# Tuning a two-helix minibinder against molybdopterin synthase

The target is the catalytic subunit of a bacterial molybdopterin synthase: MTEAALDLGELLRAVQSPEHGGIACFLGTVRNHHGGREVLRLEYSAYGPMVEAECARIVAEAEARWQVAVALRHRIGRLEIGDTAVAVVAASAHRDEAFVACRHVIEELKRRVPIWKREVFADGTVEWVGSGSAGQLDSGSTGQRDSEFHVTGALGGTSR

The starting binder has 64 residues: NREERIKMIKNSIKNVKMFYEETKEYMEKHAGELSEEEKEEGKEFLEFLEGEIEELEEQLAALQ

The predicted pose of the binder on its target:
């Protein structure tokens, strides 16, 4: 995780290989509304070591399953409308594995990684939500998550 | 409306409290693996969450 703007070029370079013929990416961007209400801004909150550990597990699972290289970065702190909050890049010999792995990684990140957001709405209300489409915390009460936020090039450099 | 706002604030308090407990449990479970800097970051993070809970509880009290 990082407070700086995400650099997609850095992530693409982290998964480069002469053996790869397909790269898929997902960018999650900040929208101007949530649940029919106008969003003015949001802030992502996370404990870095916890997030980084879980992100590393998710990436390792995808790399082993589909023989892909994965790079993942999530931004923290205050974000403006239109800012990129999360980037996932998956590269493989053929495009099908890249698409499947990219989709899997972002879905698992939303389900397993303890990143929470604080949304500030135009009507002055504030809402704390988990980083998932369901709008609730994905908490460790399910007994699943040890996570690490800082995603490094080591994730894209393993077995590839 | 006011009743919906109360419900949303209560849900946010619940969520932040769960986040606090999950983070605290992680720090206790992994204390031997965390650097002193990482432990300090965790303490600061927990203090931040406590402040958010206090603010939300004040907002809730103002609506009741």
């Amino acid at each position: 995780m990082t407070e700086a703007a995400l650099d997609l070029g850095e992530l693409l370079r982290a998964v480069q290989s002469p053996e790869h013929g397909g790269i898929a990416c997902f960018l999650g961007t900040v929208r101007n509304h949530h649940g029919g209400r106008e969003v003015l801004r949001l802030e992502y909150s996370a404990y870095g070591p916890m997030v980084e550990a879980e992100c590393a597990r998710i990436v390792a699972e995808a790399e082993a399953r589909w023989q892909v290289a994965v790079a993942l970065r999530h931004r923290i702190g205050r974000l403006e409308i239109g800012d990129t909050a999360v980037a996932v890049v998956a590269a493989s010999a053929h495009r099908d594995e890249a698409f499947v792995a990219c989709r899997h990684v972002i879905e698992e990140l939303k389900r397993r990684v303890p990143i929470w957001k604080r949304e500030v709405f135009a009507d002055g209300t504030v809402e704390w939500v988990g980083s998932g489409s369901a709008g609730q915390l994905d908490s460790g009460s399910t007994g699943q998550r040890d996570s690490e936020f800082h995603v490094t090039g080591a994730l894209g450099g393993t077995s590839r | 409306n006011r009743e919906e706002r109360i419900k949303m604030i209560k849900n946010s308090i619940k969520n932040v409290k769960m986040f606090y407990e999950e983070t605290k449990e992680y720090m206790e479970k992994h204390a031997g693996e965390l650097s002193e800097e990482e432990k300090e970051e965790g303490k600061e993070f927990l203090e931040f969450l406590e402040g958010e809970i206090e603010e939300l509880e004040e907002q809730l009290a103002a609506l009741q």

The site has two main patches. The target's strands present Trp116 and Trp128, while a loop and the adjoining helix present Tyr47, Pro49 and Met50. The binder lays two helices across them.

All structures and binding changes here come from a computational model, with nothing measured in the lab. Each trial mutates the best design so far, called the parent. Mutated residues always belong to the binder, and the partners they touch belong to the target.

## The tryptophans and the Tyr47 loop

Trial 1 puts aspartate in place of Glu22, methionine in place of His30 and glutamine in place of Glu52. Glu22 grazes Met50 and Pro114, His30 has no steady partner, and Glu52 hydrogen-bonds to Trp128. The design ranks about the same, so the parent stays. Gln52 keeps that bond and adds one to Arg118, suggesting that a negative charge is optional here.

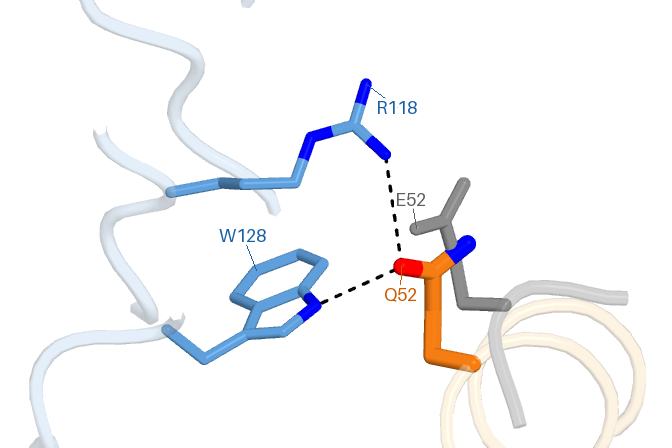
Glutamine in place of Glu52 beside Arg118 and Trp128, with the old side chain gray, the new one orange and target residues blue. Dashes in these pictures mark polar contacts in a single prediction; only those that persist from model to model count as bonds in the text.

Trial 2 tries glutamate in place of Lys29, leucine in place of Glu38 and aspartate in place of Glu41. Lys29 makes no lasting contact, Glu38 touches Pro49 and has a backbone hydrogen bond with Tyr47, and Glu41 leans on Tyr47. Predicted binding hardly changes. The shorter Asp41 only brushes Tyr47, but Leu38 keeps both contacts, plausibly because a backbone bond needs no particular side chain.

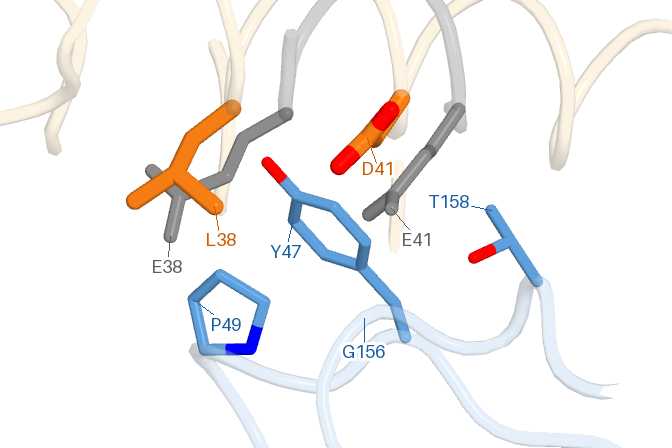
Leucine in place of Glu38 and aspartate in place of Glu41, near target Tyr47 and Pro49.

Trial 3 has one mutation, methionine in place of Phe19, whose ring rests on Trp116. It ranks better and becomes the parent. Met19 reaches both Trp116 and Trp128, and the binder shifts, bringing its Ser12 against Trp128 and its Met18 against Trp116. A flexible chain probably fits these two large rings more easily than a rigid ring does.

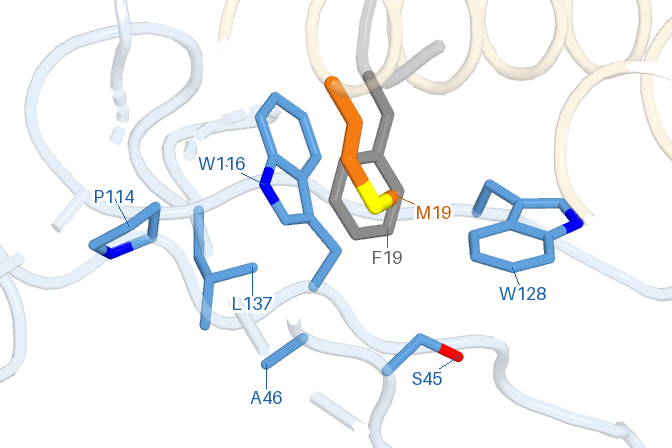
Methionine in place of Phe19, with target Ser45, Pro114, Trp116 and Trp128.

Trial 4 combines asparagine in place of Glu22, methionine in place of Leu34 and valine in place of Gly42. Glu22 skims Met50, Pro114 and Trp116, Leu34 rests on Pro49, and Gly42 lies just within reach of Tyr47. The result ranks far worse, with no reliable placement on the target. Valine may crowd Tyr47, though there are no contacts to check that against.

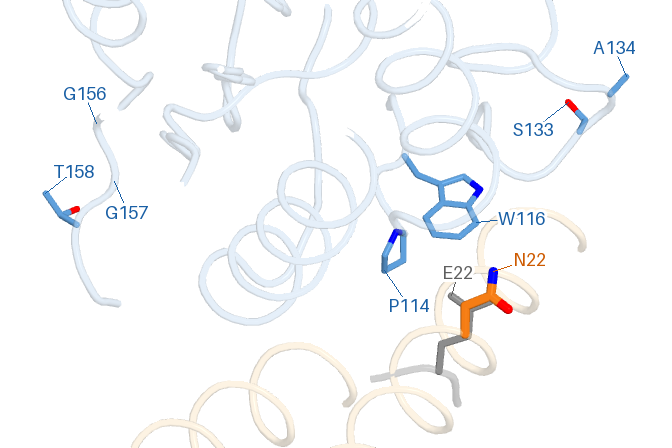
Asparagine in place of Glu22, with target Pro114 and Trp116.

## Around Trp116 and Trp128

Trial 5 puts glutamate in place of Met18, which lies against Trp116. The ranking holds level, and the mutation is not kept. Glu18 only grazes the ring, but in the shifted pose binder Met8 meets Glu127 and binder Glu22 meets Met50, perhaps making up the loss.

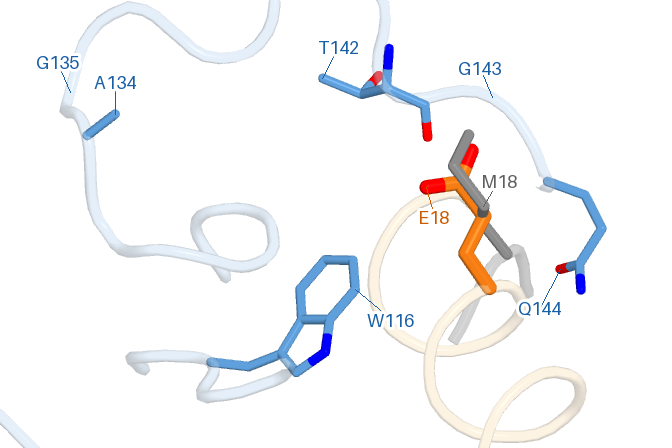
Glutamate in place of Met18, with target Trp116 and Ala134.

Trial 6 brings threonine in place of Ser12, lysine in place of Glu22 and histidine in place of Leu34. Ser12 hydrogen-bonds to the backbone of Trp128, Glu22 has only glancing contacts, and Leu34 touches Pro49. Predicted binding is far weaker. His34 gains a hydrogen bond to Tyr47 and Lys22 brushes Met50, but the binder moves, and its Thr12 and Asn15 both lack the parent's bonds to the Trp128 backbone. Those losses may outweigh the gain.

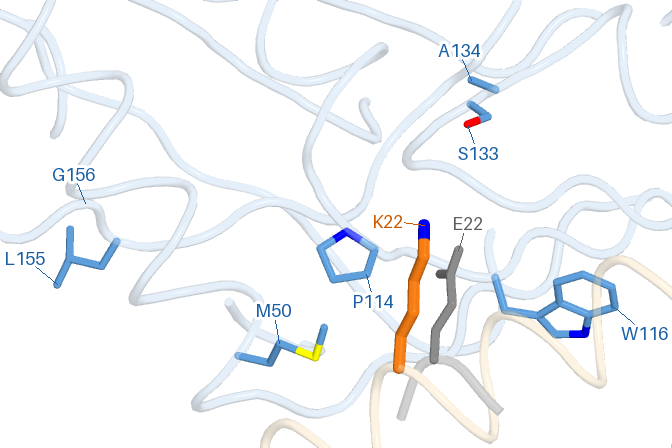
Lysine in place of Glu22, with target Met50, Pro114 and Trp116.

Trial 7 tests aspartate in place of Phe48, which sits against Trp128. The design ranks about the same, and phenylalanine stays. Asp48 has no steady partner, while binder Glu52 regains a hydrogen bond to Trp128. The phenylalanine contact appears dispensable in this parent.

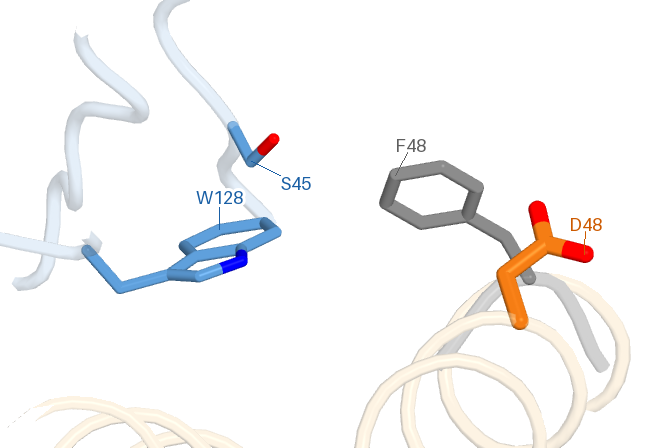
Aspartate in place of Phe48, with target Ser45 and Trp128.

Trial 8 puts glutamate in place of Met18, methionine in place of Glu22 and asparagine in place of Leu49. Met18 rests on Trp116, Glu22 merely skims it, and Leu49 has no regular contact. The design is predicted to bind more tightly, and all three mutations carry forward. Glu18 and Met22 both lie against Trp116, while Asn49 stays off the target. Since Glu18 alone was neutral, the greasier Met22 is a likely contributor, though no trial isolates it.

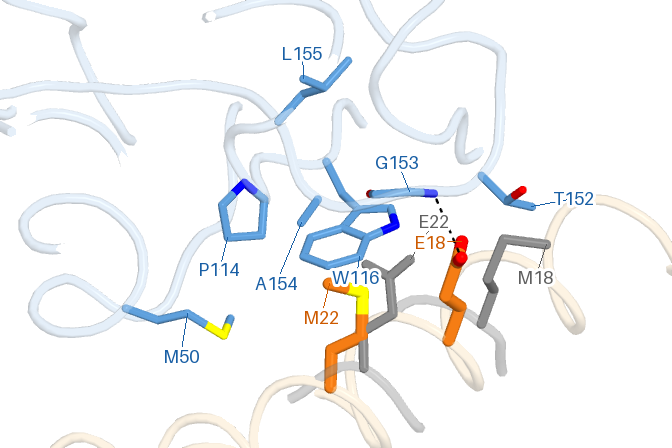
Methionine in place of Glu22 and glutamate in place of Met18, with target Met50, Pro114 and Trp116.

## Along the Trp128 strand and across to Pro49

Trial 9 introduces phenylalanine in place of Ser12, tryptophan in place of Glu38 and arginine in place of Glu41. Ser12 bonds to the Trp128 backbone, Glu38 touches Tyr47 and Pro49, and Glu41 leans on Tyr47. Together they are expected to hurt badly. Both new rings spread over more of the target, but the pose shifts and Arg41 scarcely meets Tyr47. Phe12 has no hydroxyl to bond with, and extra surface seems a poor substitute.

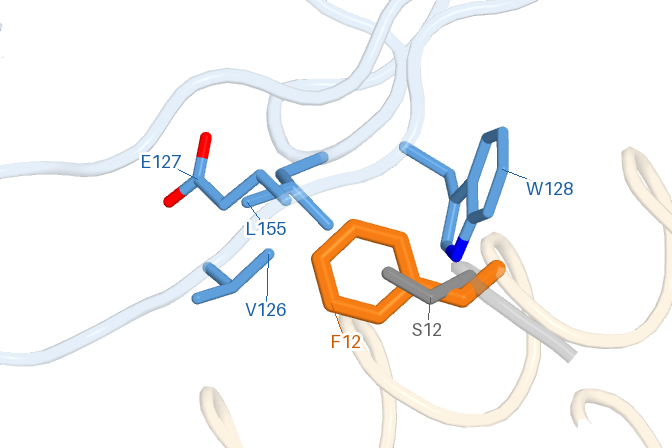
Phenylalanine in place of Ser12, with target Val126, Glu127 and Trp128.

Trial 10 uses isoleucine in place of Lys39, which brushes Tyr47, and tryptophan in place of Glu52, which now forms a salt bridge with Arg118 and a hydrogen bond with Trp128. The ranking is essentially unchanged, so the parent stands. Ile39 still brushes Tyr47, and Trp52 lies against both Arg118 and Trp128, apparently trading polar bonds for comparable packing.

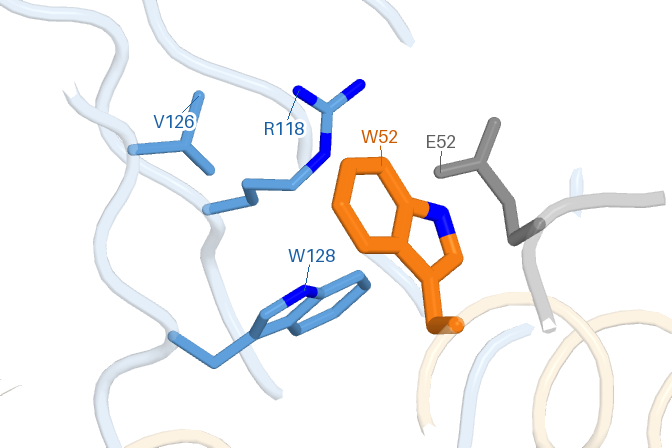
Tryptophan in place of Glu52, with target Arg118, Val126 and Trp128.

Trial 11 pairs aspartate in place of Glu38, a partner of Tyr47 and Pro49, with proline in place of Phe45, which covers the target's Ser45, Ala46 and Tyr47. It ranks far worse. Asp38 keeps its contacts, but Pro45 loses hold of the target and the binder shifts. Proline lacks the backbone hydrogen a helix relies on, so it probably distorts the second helix.

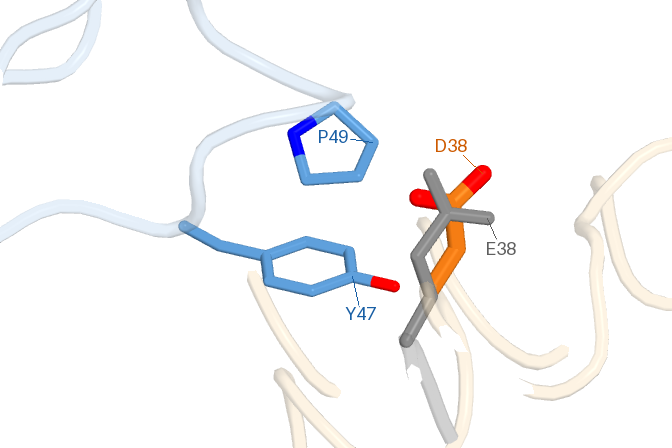
Aspartate in place of Glu38, with target Tyr47 and Pro49.

## Where the first helix meets the strands

Trial 12 puts proline in place of Asn15, phenylalanine in place of Met22 and leucine in place of Met27. Asn15 hydrogen-bonds with both target tryptophans, Met22 touches Trp116, and Met27 touches Tyr47. The design is predicted to bind much more weakly. Pro15 loses both bonds, Phe22 leaves Trp116 for partners including Met50 and Pro114, and Leu27 stays on Tyr47. A proline within a helix is again a suspect, although the bulky Phe22 could contribute.

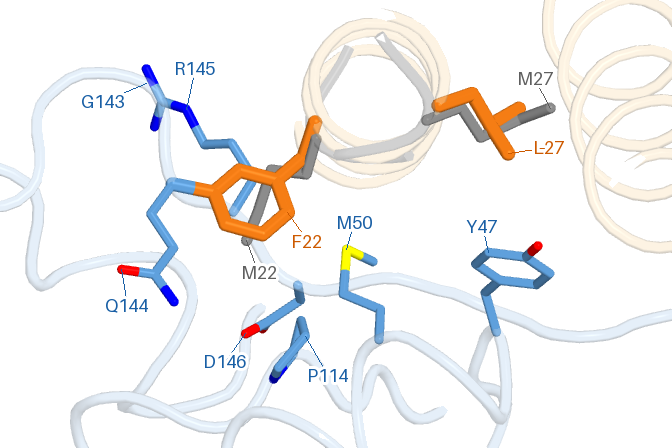
Phenylalanine in place of Met22 and leucine in place of Met27, with the old binder overlaid on the new pose near target Tyr47, Met50 and Pro114.

Trial 13 tries lysine in place of Arg5, methionine in place of Glu18 and arginine in place of Gly42. Arg5 grazes Thr125, Glu18 rests on Trp116, and Gly42 skims Tyr47. It ranks far worse, and the model cannot settle on a bound arrangement. Earlier parents tolerate Met18 and lysine resembles arginine, so suspicion falls on position 42, which may have no room for a large side chain.

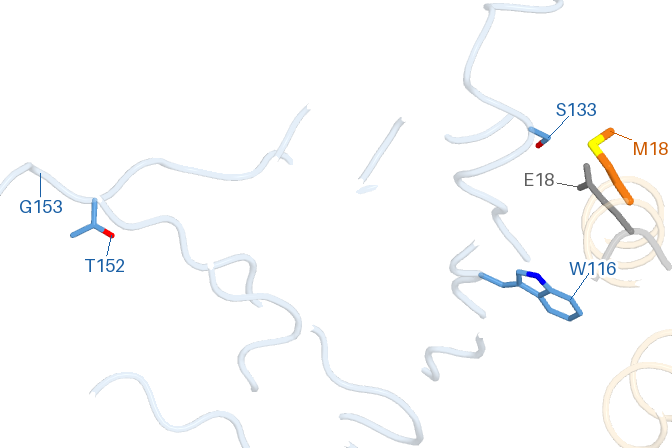
Methionine in place of Glu18, with target Trp116 and Ser133.

Trial 14 has asparagine in place of Arg5, at the edge of Thr125, and isoleucine in place of Asn15, which bonds with both tryptophans. The effect is neutral, and neither is kept. Asn5 still grazes Thr125, while Ile15 touches Trp128 and Val129 without either hydrogen bond. Those bonds seem replaceable, which fits the idea that Pro15 disturbs the helix itself.

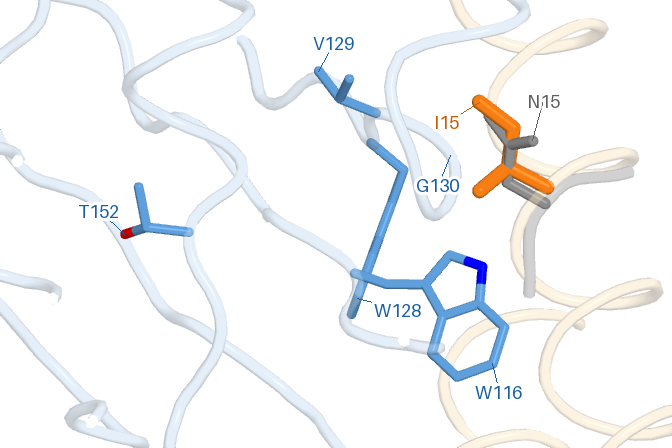
Isoleucine in place of Asn15, with target Trp116, Trp128, Val129 and Gly130.

Trial 15 puts alanine in place of Asn15 and leucine in place of Phe45. Besides its bonds, Asn15 touches Trp128 through Gly130, while Phe45 spans the target's Ser45 through Tyr47. The pair is expected to help, and this design becomes the parent. Ala15 retains the backbone bond to Trp116 and contact with Trp128, and Leu45 holds only Tyr47. Binder Met22 also reaches Met50, and binder Tyr26 bonds to the Pro49 backbone. Smaller side chains may let the helices settle, but neither mutation can be credited alone.

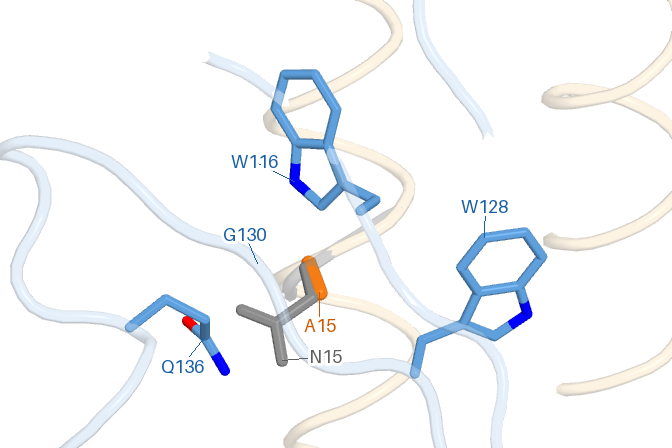
Alanine in place of Asn15, with the old binder overlaid on the new pose near target Trp116, Trp128 and Gly130.

## Polar contacts at Trp128 and Gly48

Trial 16 tests isoleucine in place of Phe48 and proline in place of Glu52. Both old residues lie against Trp128, and Glu52 also bonds to it and to Arg118. The design ranks far worse. Ile48 has no steady partner, Pro52 makes neither bond, and binder Met19 slips off Trp128. Both positions tolerate other replacements, so helix distortion by proline is the likelier cause.

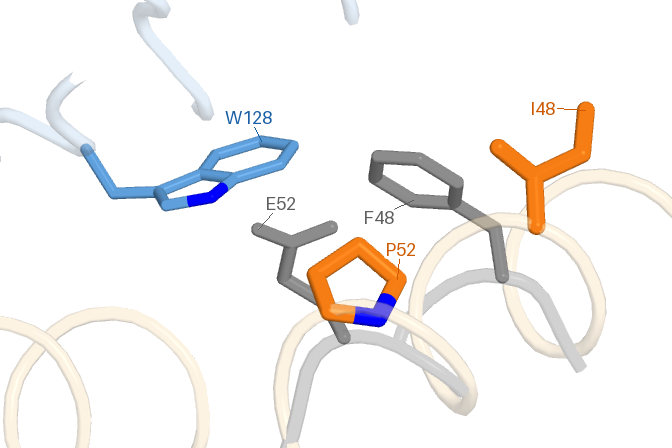
Proline in place of Glu52 and isoleucine in place of Phe48, with the old binder overlaid on the new pose beside target Trp128.

Trial 17 brings methionine in place of Ser12 and leucine in place of Glu41. Both old residues hydrogen-bond to the target's backbone, at Trp128 and Gly48 respectively. Predicted binding falls sharply. In the shifted pose, Met12 touches Glu127 and Trp128, and Leu41 hardly reaches Tyr47. Neither oily side chain makes the old bond, which plausibly explains the drop.

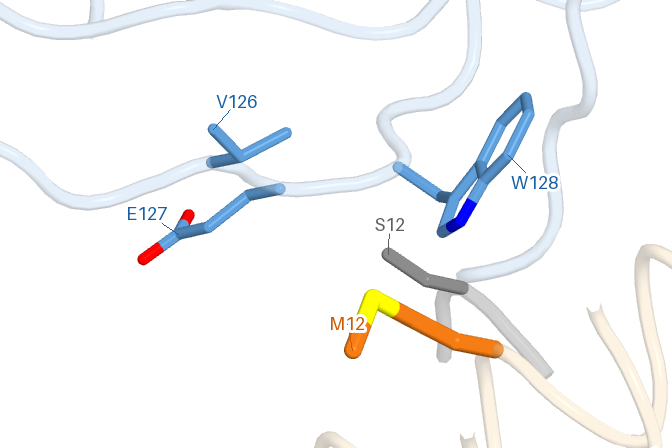
Methionine in place of Ser12, with target Val126, Glu127 and Trp128.

Trial 18 combines asparagine in place of Lys14, threonine in place of Ala15 and tyrosine in place of Glu41. Lys14 has no steady partner, Ala15 meets both tryptophans, and Glu41 meets Tyr47 and Gly48. It ranks worse. Asn14 stays off the target, Thr15 touches both tryptophans and Val129, and Tyr41 rests on Tyr47. The hydrogen bonds to Trp116 and Gly48 are gone, and their joint loss may be the cost.

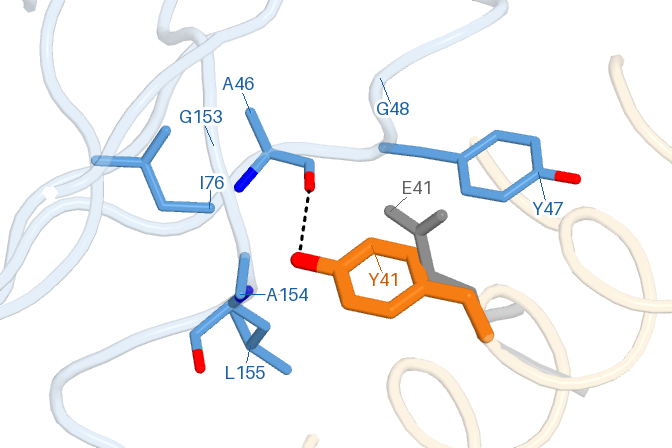
Tyrosine in place of Glu41, with target Ala46, Tyr47 and Gly48.

## The whole interface

The best design comes from trial 15 and ranks far better than the start, with a confidently predicted interface. It carries the new residues Ala15, Glu18, Met19, Met22, Leu45 and Asn49.

Its sequence is: NREERIKMIKNSIKAVKEMYEMTKEYMEKHAGELSEEEKEEGKELLEFNEGEIEELEEQLAALQ

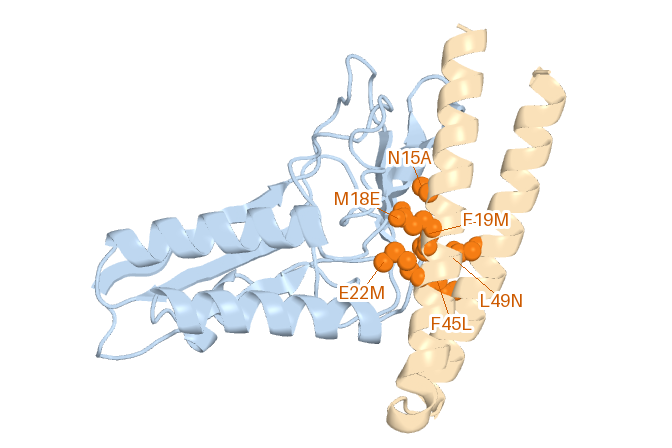
The final complex, with the target pale blue, the binder pale orange and side chains that differ from the start as orange spheres.

The predictions favor flexible, nonpolar side chains against the target's Trp116 and Trp128. Methionine at binder position 19 has the clearest support, while Met22, a small Ala15 and a medium-sized Leu45 are favored within combinations. On the other patch, binder Thr23, Tyr26, Met27, Leu34, Glu38 and Glu41 cover the target's Tyr47 and Pro49. Binder positions 18, 38, 48 and 52 appear more forgiving.

The predictions also favor keeping the binder's Ser12, bonded to the Trp128 backbone, and its tiny Gly42 beside Tyr47. Every design that replaces either ranks far worse, as does every design with a new proline in a helix, though each carries other mutations too. The favored binder keeps those two small residues, avoids proline in its helices and meets the target's tryptophans with side chains that can bend to fit.